The target is a bacterial deazaflavin-dependent oxidoreductase of the nitroreductase family.

Target sequence: MKAASQTLQRFDAARGTWARVFRLFFALVPTRAVRTIRKAVQIGPIEELVIVGRRTGHDRRVLIVLAQVGSLWYVGHPNGDSANWVLNLIAAGRATVITRAGATAVRAVLLGPGEERNIAIREHTSQQKALPTRLLYRAARTYITSAGAFFRLEPETEK

Starting minibinder sequence: DDALTFAGGSGRPPTPRMYIDAARFLYRQTRRYARAGDIEAAEALLFVLALFVALYKALFGNPRTLRYYERLARRSVRRGRRAVRRRRR

Predicted complex (target, then binder):
Amino acid sequence: MKAASQTLQRFDAARGTWARVFRLFFALVPTRAVRTIRKAVQIGPIEELVIVGRRTGHDRRVLIVLAQVGSLWYVGHPNGDSANWVLNLIAAGRATVITRAGATAVRAVLLGPGEERNIAIREHTSQQKALPTRLLYRAARTYITSAGAFFRLEPETEK
Amino acid sequence: DDALTFAGGSGRPPTPRMYIDAARFLYRQTRRYARAGDIEAAEALLFVLALFVALYKALFGNPRTLRYYERLARRSVRRGRRAVRRRRR
């Protein structure tokens, strides 16, 4: 009884409304200004990811939060496969990470349920440095855990 | 194509209706967390709702409906804080 009721409530609540909140929240980011400033000054863990578009074959550029654990990088999106760059990355299986140190070709592995995904979520969340973003991630942690897509990026040139 | 999308947006501009629906949802979540005693989460959602009120005003003007939800959410947080304090006695 309780499990069935919770499932129905989570399905209704998670489908569009948390996703809409994150979409509206991230739409506030002045992407062109951030990209321009990033050419001169590092802005926290924000880096650029270049991914081949799954429909067009053209490169797509996105700003992402790059979380580093040891020699590995993690990226993610709270809305999971409702985000276009997530779908493009799943389809391509690879991307280029553009940092101030240069461009790095990476393989991208979508993380399934398990300890590594939990680590990626924790690190991705801890790297959200802006207070409003940290607070939103805190309040939405159940949604992010269930709906989010998280990837391990493995540099192809790394030993 | 240089369409940068921080965290993967759709590219279509948000509408007034989307903000109103989001504000209603944020109020309900704020109330839910406040009633459960999770005041930190409730305050976080109230802050995001206040941010949406400000942005709605800047983009569309007249945030009356969003301010209504903001007032309800703020009341929920105050009531939740009082309930938590009573339990600590």

Every structure and binding outcome here is a computed prediction, not a laboratory measurement.

## Step 1: Positions 4 and 6

Judged against the template (the best design so far, initially the starting binder), changing L to E at position 4 and F to I at position 6 leaves predicted binding about the same. In the binder's N-terminal loop, E4 trades most of leucine's contacts for the target's N84 and W85 and adds hydrogen bonds to the target backbone. F6 lies against the target's F26, V29, I46 and L63, whereas I6 keeps only I46. Gains and losses may cancel, and neither change is kept.

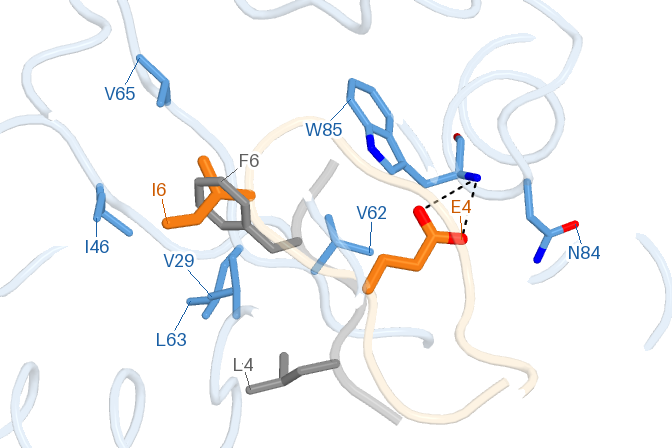
L to E at position 4 and F to I at position 6, old side chains gray and new ones orange, with target residues including I46, L63, N84 and W85 in blue. Dashes in these pictures mark polar contacts in a single prediction; the text goes by what most predictions agree on, which may be fewer bonds.

## Step 2: Position 10

Assuming the binder changes S to D at position 10, the modelled complex is about as stable as before. The loop serine only grazes the target's R23, while aspartate forms a salt bridge with it. Pairing charges costs them some hydration, which may offset the attraction. The template keeps S10.

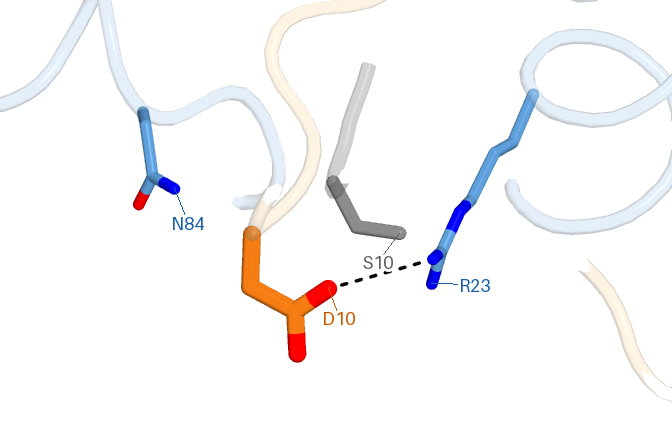
S to D at position 10, with target R23 and N84.

## Step 3: Position 33

Changing Y to V at position 33 is expected to lower affinity. From the binder's first helix, tyrosine hydrogen-bonds to the backbone of the target's A139. Valine, short and without a hydroxyl, makes no lasting contact, and the binder's Q29 also leaves the target's W18. These losses probably explain the decline, and Y33 stays.

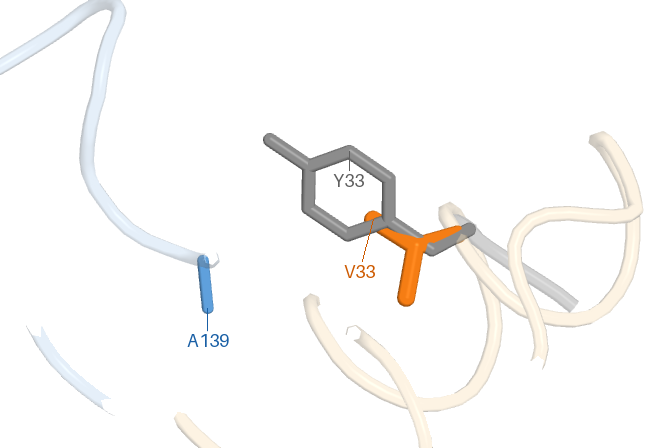
Y to V at position 33, with target A139.

## Step 4: Position 7

Under a change of A to Y at position 7, the predicted interface becomes neither stronger nor weaker. This loop residue keeps its backbone hydrogen bonds to the target's L63 and H77 and adds one to W85. Its packing extends from the target's F26 to I64, V65, H77 and H124. The contacts do not explain why this brings no benefit, and the change is set aside.

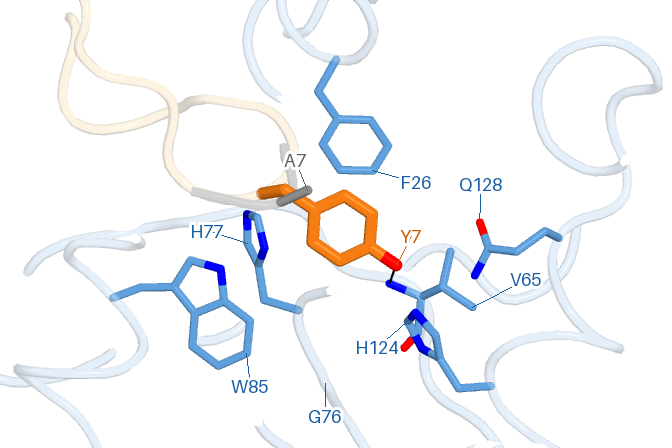
A to Y at position 7, with target F26, V65, H77, W85 and H124.

## Step 5: Positions 12 and 40

With R to Y at position 12 and E to P at position 40, predicted engagement of the target wanes sharply. Loop residue 12 retains its backbone hydrogen bond to the target's R23, but P40, in the binder's second helix, loses glutamate's salt bridge to the target's R138. Proline may also disturb the helix, although neither change is tested alone. Both are dropped.

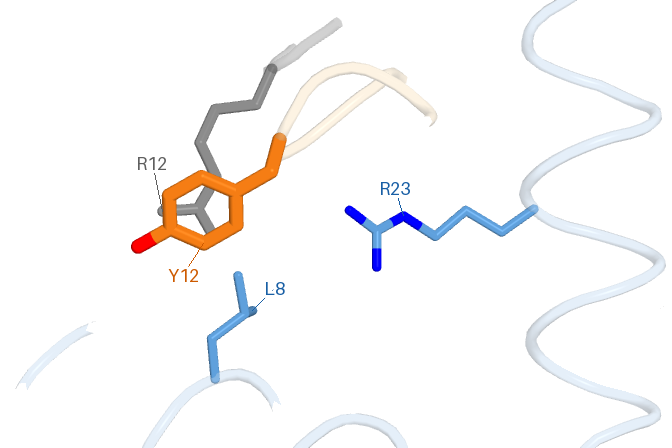
R to Y at position 12, with target L8 and R23.

## Step 6: Position 55

Judged against the template, L to N at position 55 confers improved predicted binding. Both side chains rest on the target's L28, so that contact does not explain the gain. Elsewhere, the binder's F52 now reaches L28 too, and its loop gains a backbone hydrogen bond to the target's T31 while losing one to R23. The binder may be settling a little differently. N55 enters the template.

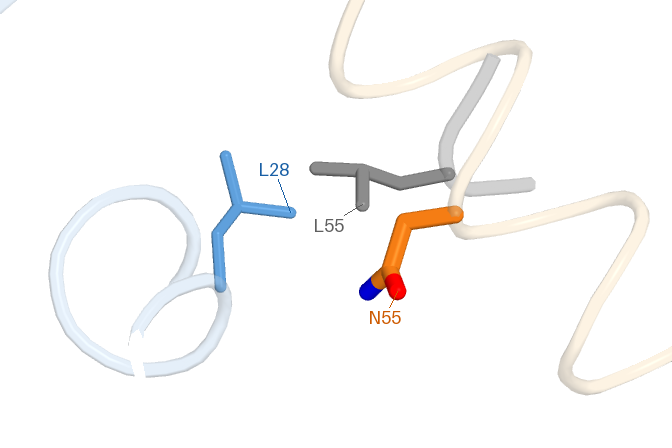
L to N at position 55, with target L28.

## Step 7: Position 45

Assuming the binder changes L to M at position 45, the modelled complex is less stable. Leucine in the second helix sits against the target's W18 and A139, and methionine keeps both and adds L136. Its more flexible chain may cost more to hold in place, and the binder's L4 also loses its backbone hydrogen bond to the target's T31. L45 stays.

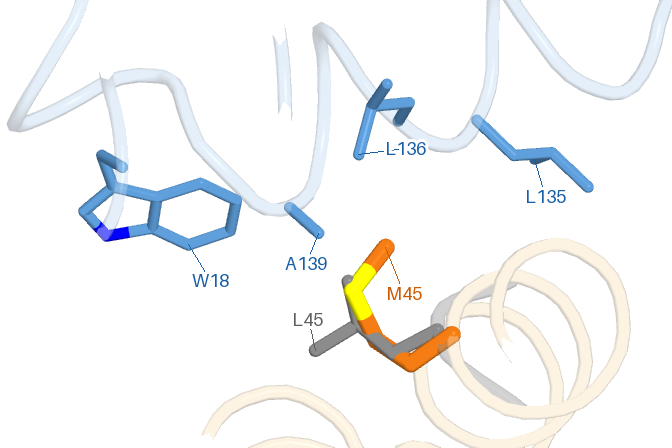
L to M at position 45, with target W18, L135, L136 and A139.

## Step 8: Positions 4 and 7

Changing L to D at position 4 and A to M at position 7 is expected to raise affinity. Aspartate gives up leucine's packing and only brushes the target's T31, R35 and R61, though its charge may suit those arginines. Methionine preserves alanine's backbone hydrogen bonds and extends its packing from the target's F26 to I64 and H77. Either change or both could be responsible, and both join the template.

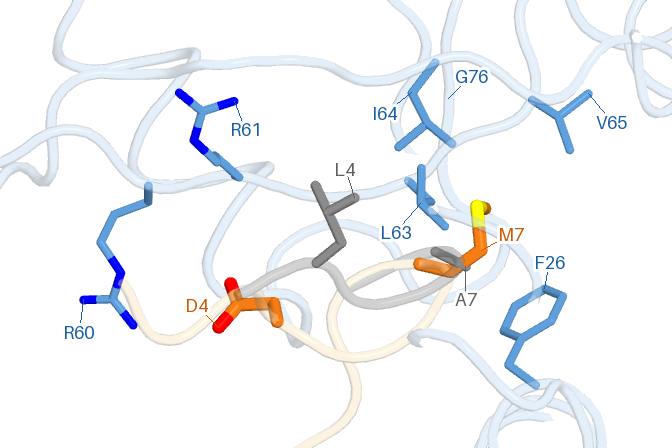
L to D at position 4 and A to M at position 7, with target F26, R60, R61, L63 and I64.

## Step 9: Position 18

Under a change of M to E at position 18, the computed interface is about as strong as before. Methionine in the first helix lies along the target's R20 and R23, while glutamate makes a salt bridge with R23. Exchanging packing for charge pairing appears to be an even trade, and M18 remains.

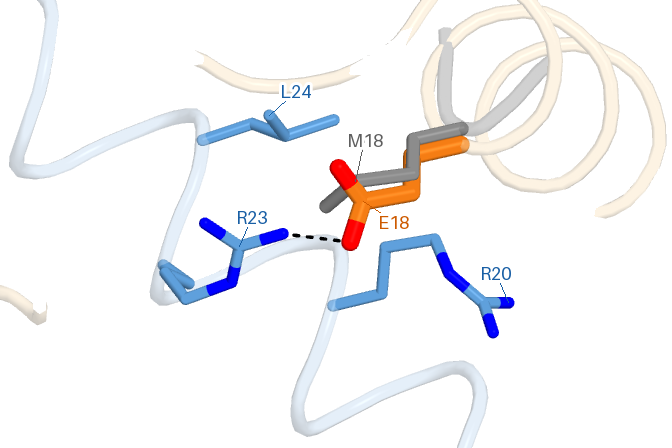
M to E at position 18, with target R20, R23 and L24.

## Step 10: Positions 1 and 40

With D to E at position 1 and E to D at position 40, predicted engagement persists essentially unchanged. D1 has no consistent partner, but the longer E1 pairs with the target's R60. The shorter D40 loses the salt bridge to the target's R138 and most of the contact with L135. The effects may balance, and neither change is carried forward.

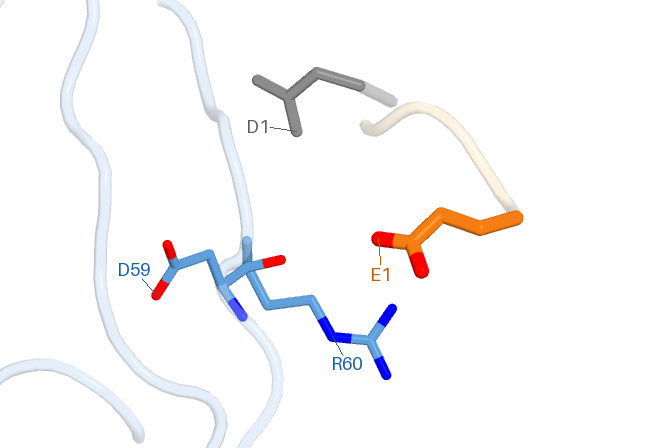
D to E at position 1, with target D59 and R60 and the old binder overlaid on the new pose.

## Step 11: Positions 52 and 55

Judged against the template, F to M at position 52 with N to Y at position 55 confers greatly diminished predicted binding. The binder's F52 spans V21, L24, F25 and L28, a hydrophobic face of a target helix, while methionine reaches only L24. Y55 touches the target's L28, as asparagine does. Losing the ring at 52 is the likelier cause, though tyrosine's bulk may contribute. The template keeps F52 and N55.

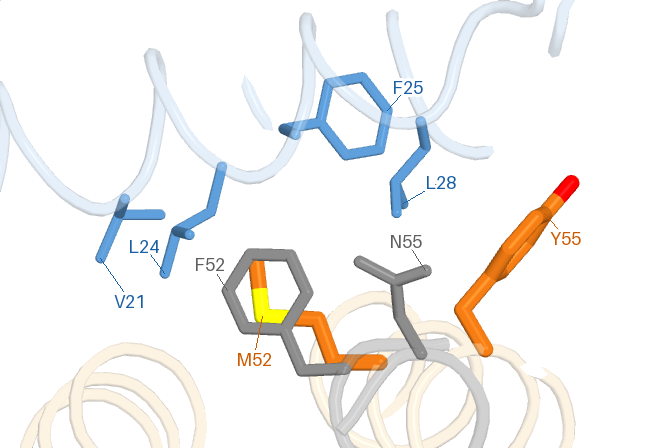
F to M at position 52 and N to Y at position 55, with target V21, L24, F25 and L28.

## Step 12: Position 4

Assuming the binder changes D to W at position 4, the complex is predicted to be less stable. Tryptophan leaves the target's T31, R35 and R61 and merely skims L63. The binder's F6 also loses contact with the target's V29 and its backbone hydrogen bond to T31, suggesting that the large, uncharged ring unsettles the loop. D4 stays.

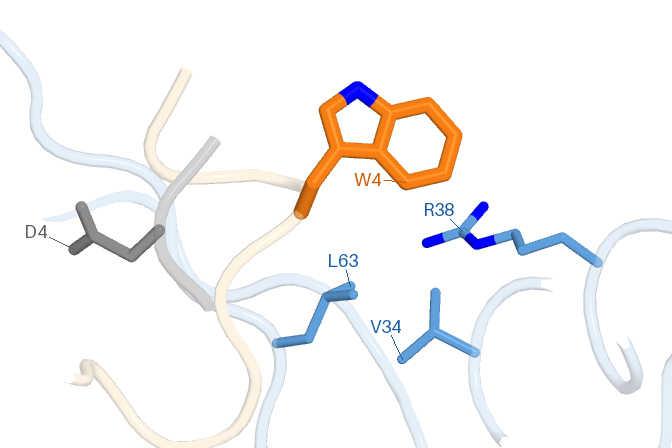
D to W at position 4, with target V34, R38 and L63 and the old binder overlaid on the new pose.

## Step 13: Position 44

Changing A to E at position 44 is expected to lower affinity greatly. Glutamate retains alanine's contact with the target's L135 and even adds a salt bridge to R138, so the contacts alone do not account for the drop. Placing a charge against hydrophobic L135 may cost more than the bridge repays. A44 is retained.

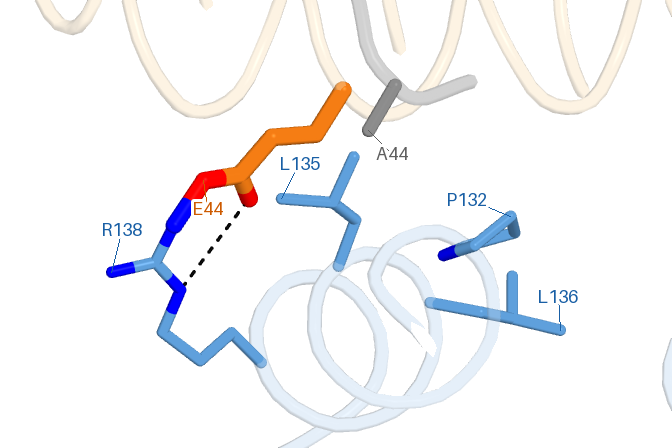
A to E at position 44, with target P132, L135, L136 and R138.

## Step 14: Position 41

Under a change of A to I at position 41, the predicted interface becomes stronger. Alanine in the second helix scarcely reaches the target's A139, whereas isoleucine fits against both R138 and A139. The larger nonpolar side chain seems to fill a gap, outweighing the loss of binder E40's salt bridge to target R138 and binder V48's contact with target L136. I41 joins the template.

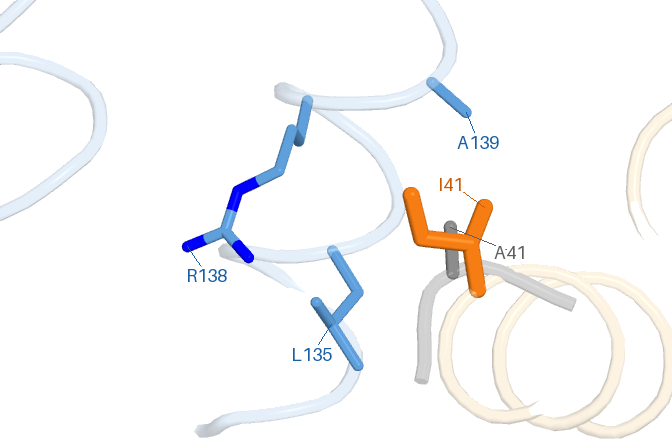
A to I at position 41, with target L135, R138 and A139.

## Step 15: Position 2

With D to N at position 2, modelled engagement of the target stays about the same. Aspartate hydrogen-bonds to the target's N84, while asparagine finds no steady partner. So near the chain's end, that bond probably contributes little. The template keeps D2.

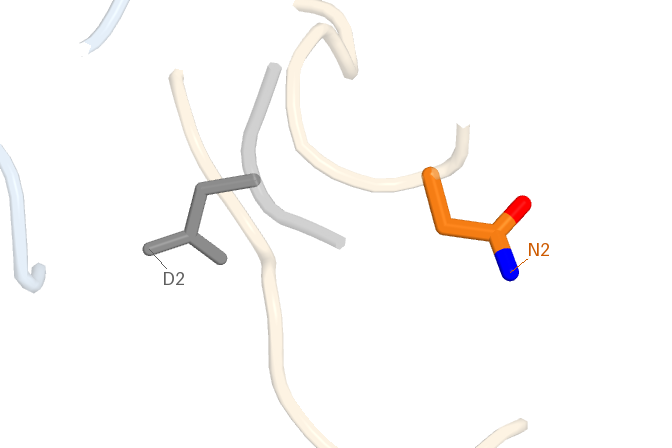
D to N at position 2, with the old binder overlaid on the new pose and no target residue near enough to draw.

## Step 16: Position 22

Judged against the template, A to K at position 22 confers much weaker predicted binding. Alanine in the first helix lightly touches the target's T17, V21 and L24. Lysine leans on L24 but brings its positive charge near the target's R20. The binder shifts, and its S10, R12 and P14 lose their contacts with the target's R23 and L24. Repulsion and crowding are plausible causes, and A22 stays.

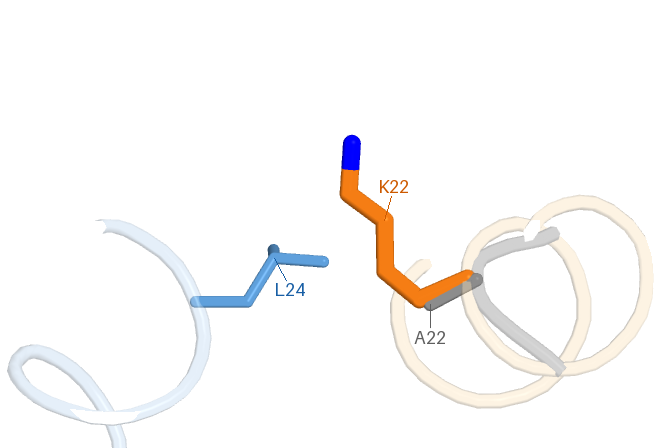
A to K at position 22, with target L24 and the old binder overlaid on the new pose.

## What the predictions favor

Best overall sequence: DDADTFMGGSGRPPTPRMYIDAARFLYRQTRRYARAGDIEIAEALLFVLALFVANYKALFGNPRTLRYYERLARRSVRRGRRAVRRRRR

This design carries L to D at position 4, A to M at position 7, A to I at position 41 and L to N at position 55. Its predicted binding is far better than the starting binder's, and its interface is modelled with confidence.

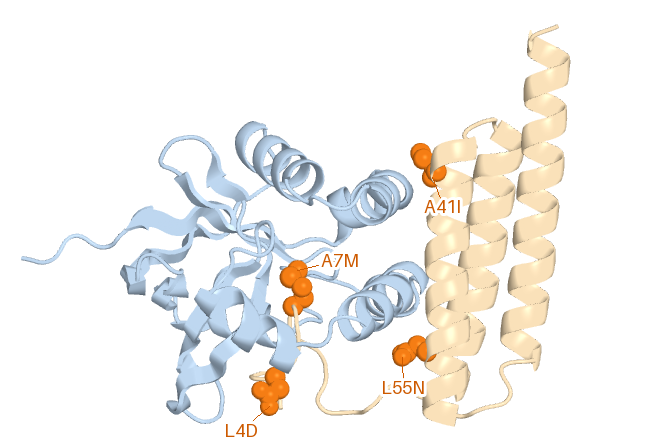
The whole final complex, target pale blue and binder pale orange, with side chains that differ from the start as orange spheres.

In the binder's loop, the predictions favor acidic D4 together with nonpolar M7. In the final model, D4 forms salt bridges with the target's R32 and R35, while the binder's F6 and M7 cover the surface around the target's F26 and I64, supported by backbone hydrogen bonds.

Along the helices, they favor nonpolar side chains sized to their sites: aromatic F52 across the target's V21, L24, F25 and L28, branched I41 and L45 beside the target's A139, and small alanines at 22 and 44. They also favor Y33, which hydrogen-bonds to the target backbone, and polar N55 over leucine.

The changes to avoid are long charged side chains at 22 or 44, tryptophan at 4, valine at 33 and methionine at 45. Proline at 40 and methionine at 52 are suspect, though each is tested only alongside another change. New salt bridges from positions 10, 18 and 44 bring no predicted gain, so an added contact is not in itself a sign of a better design.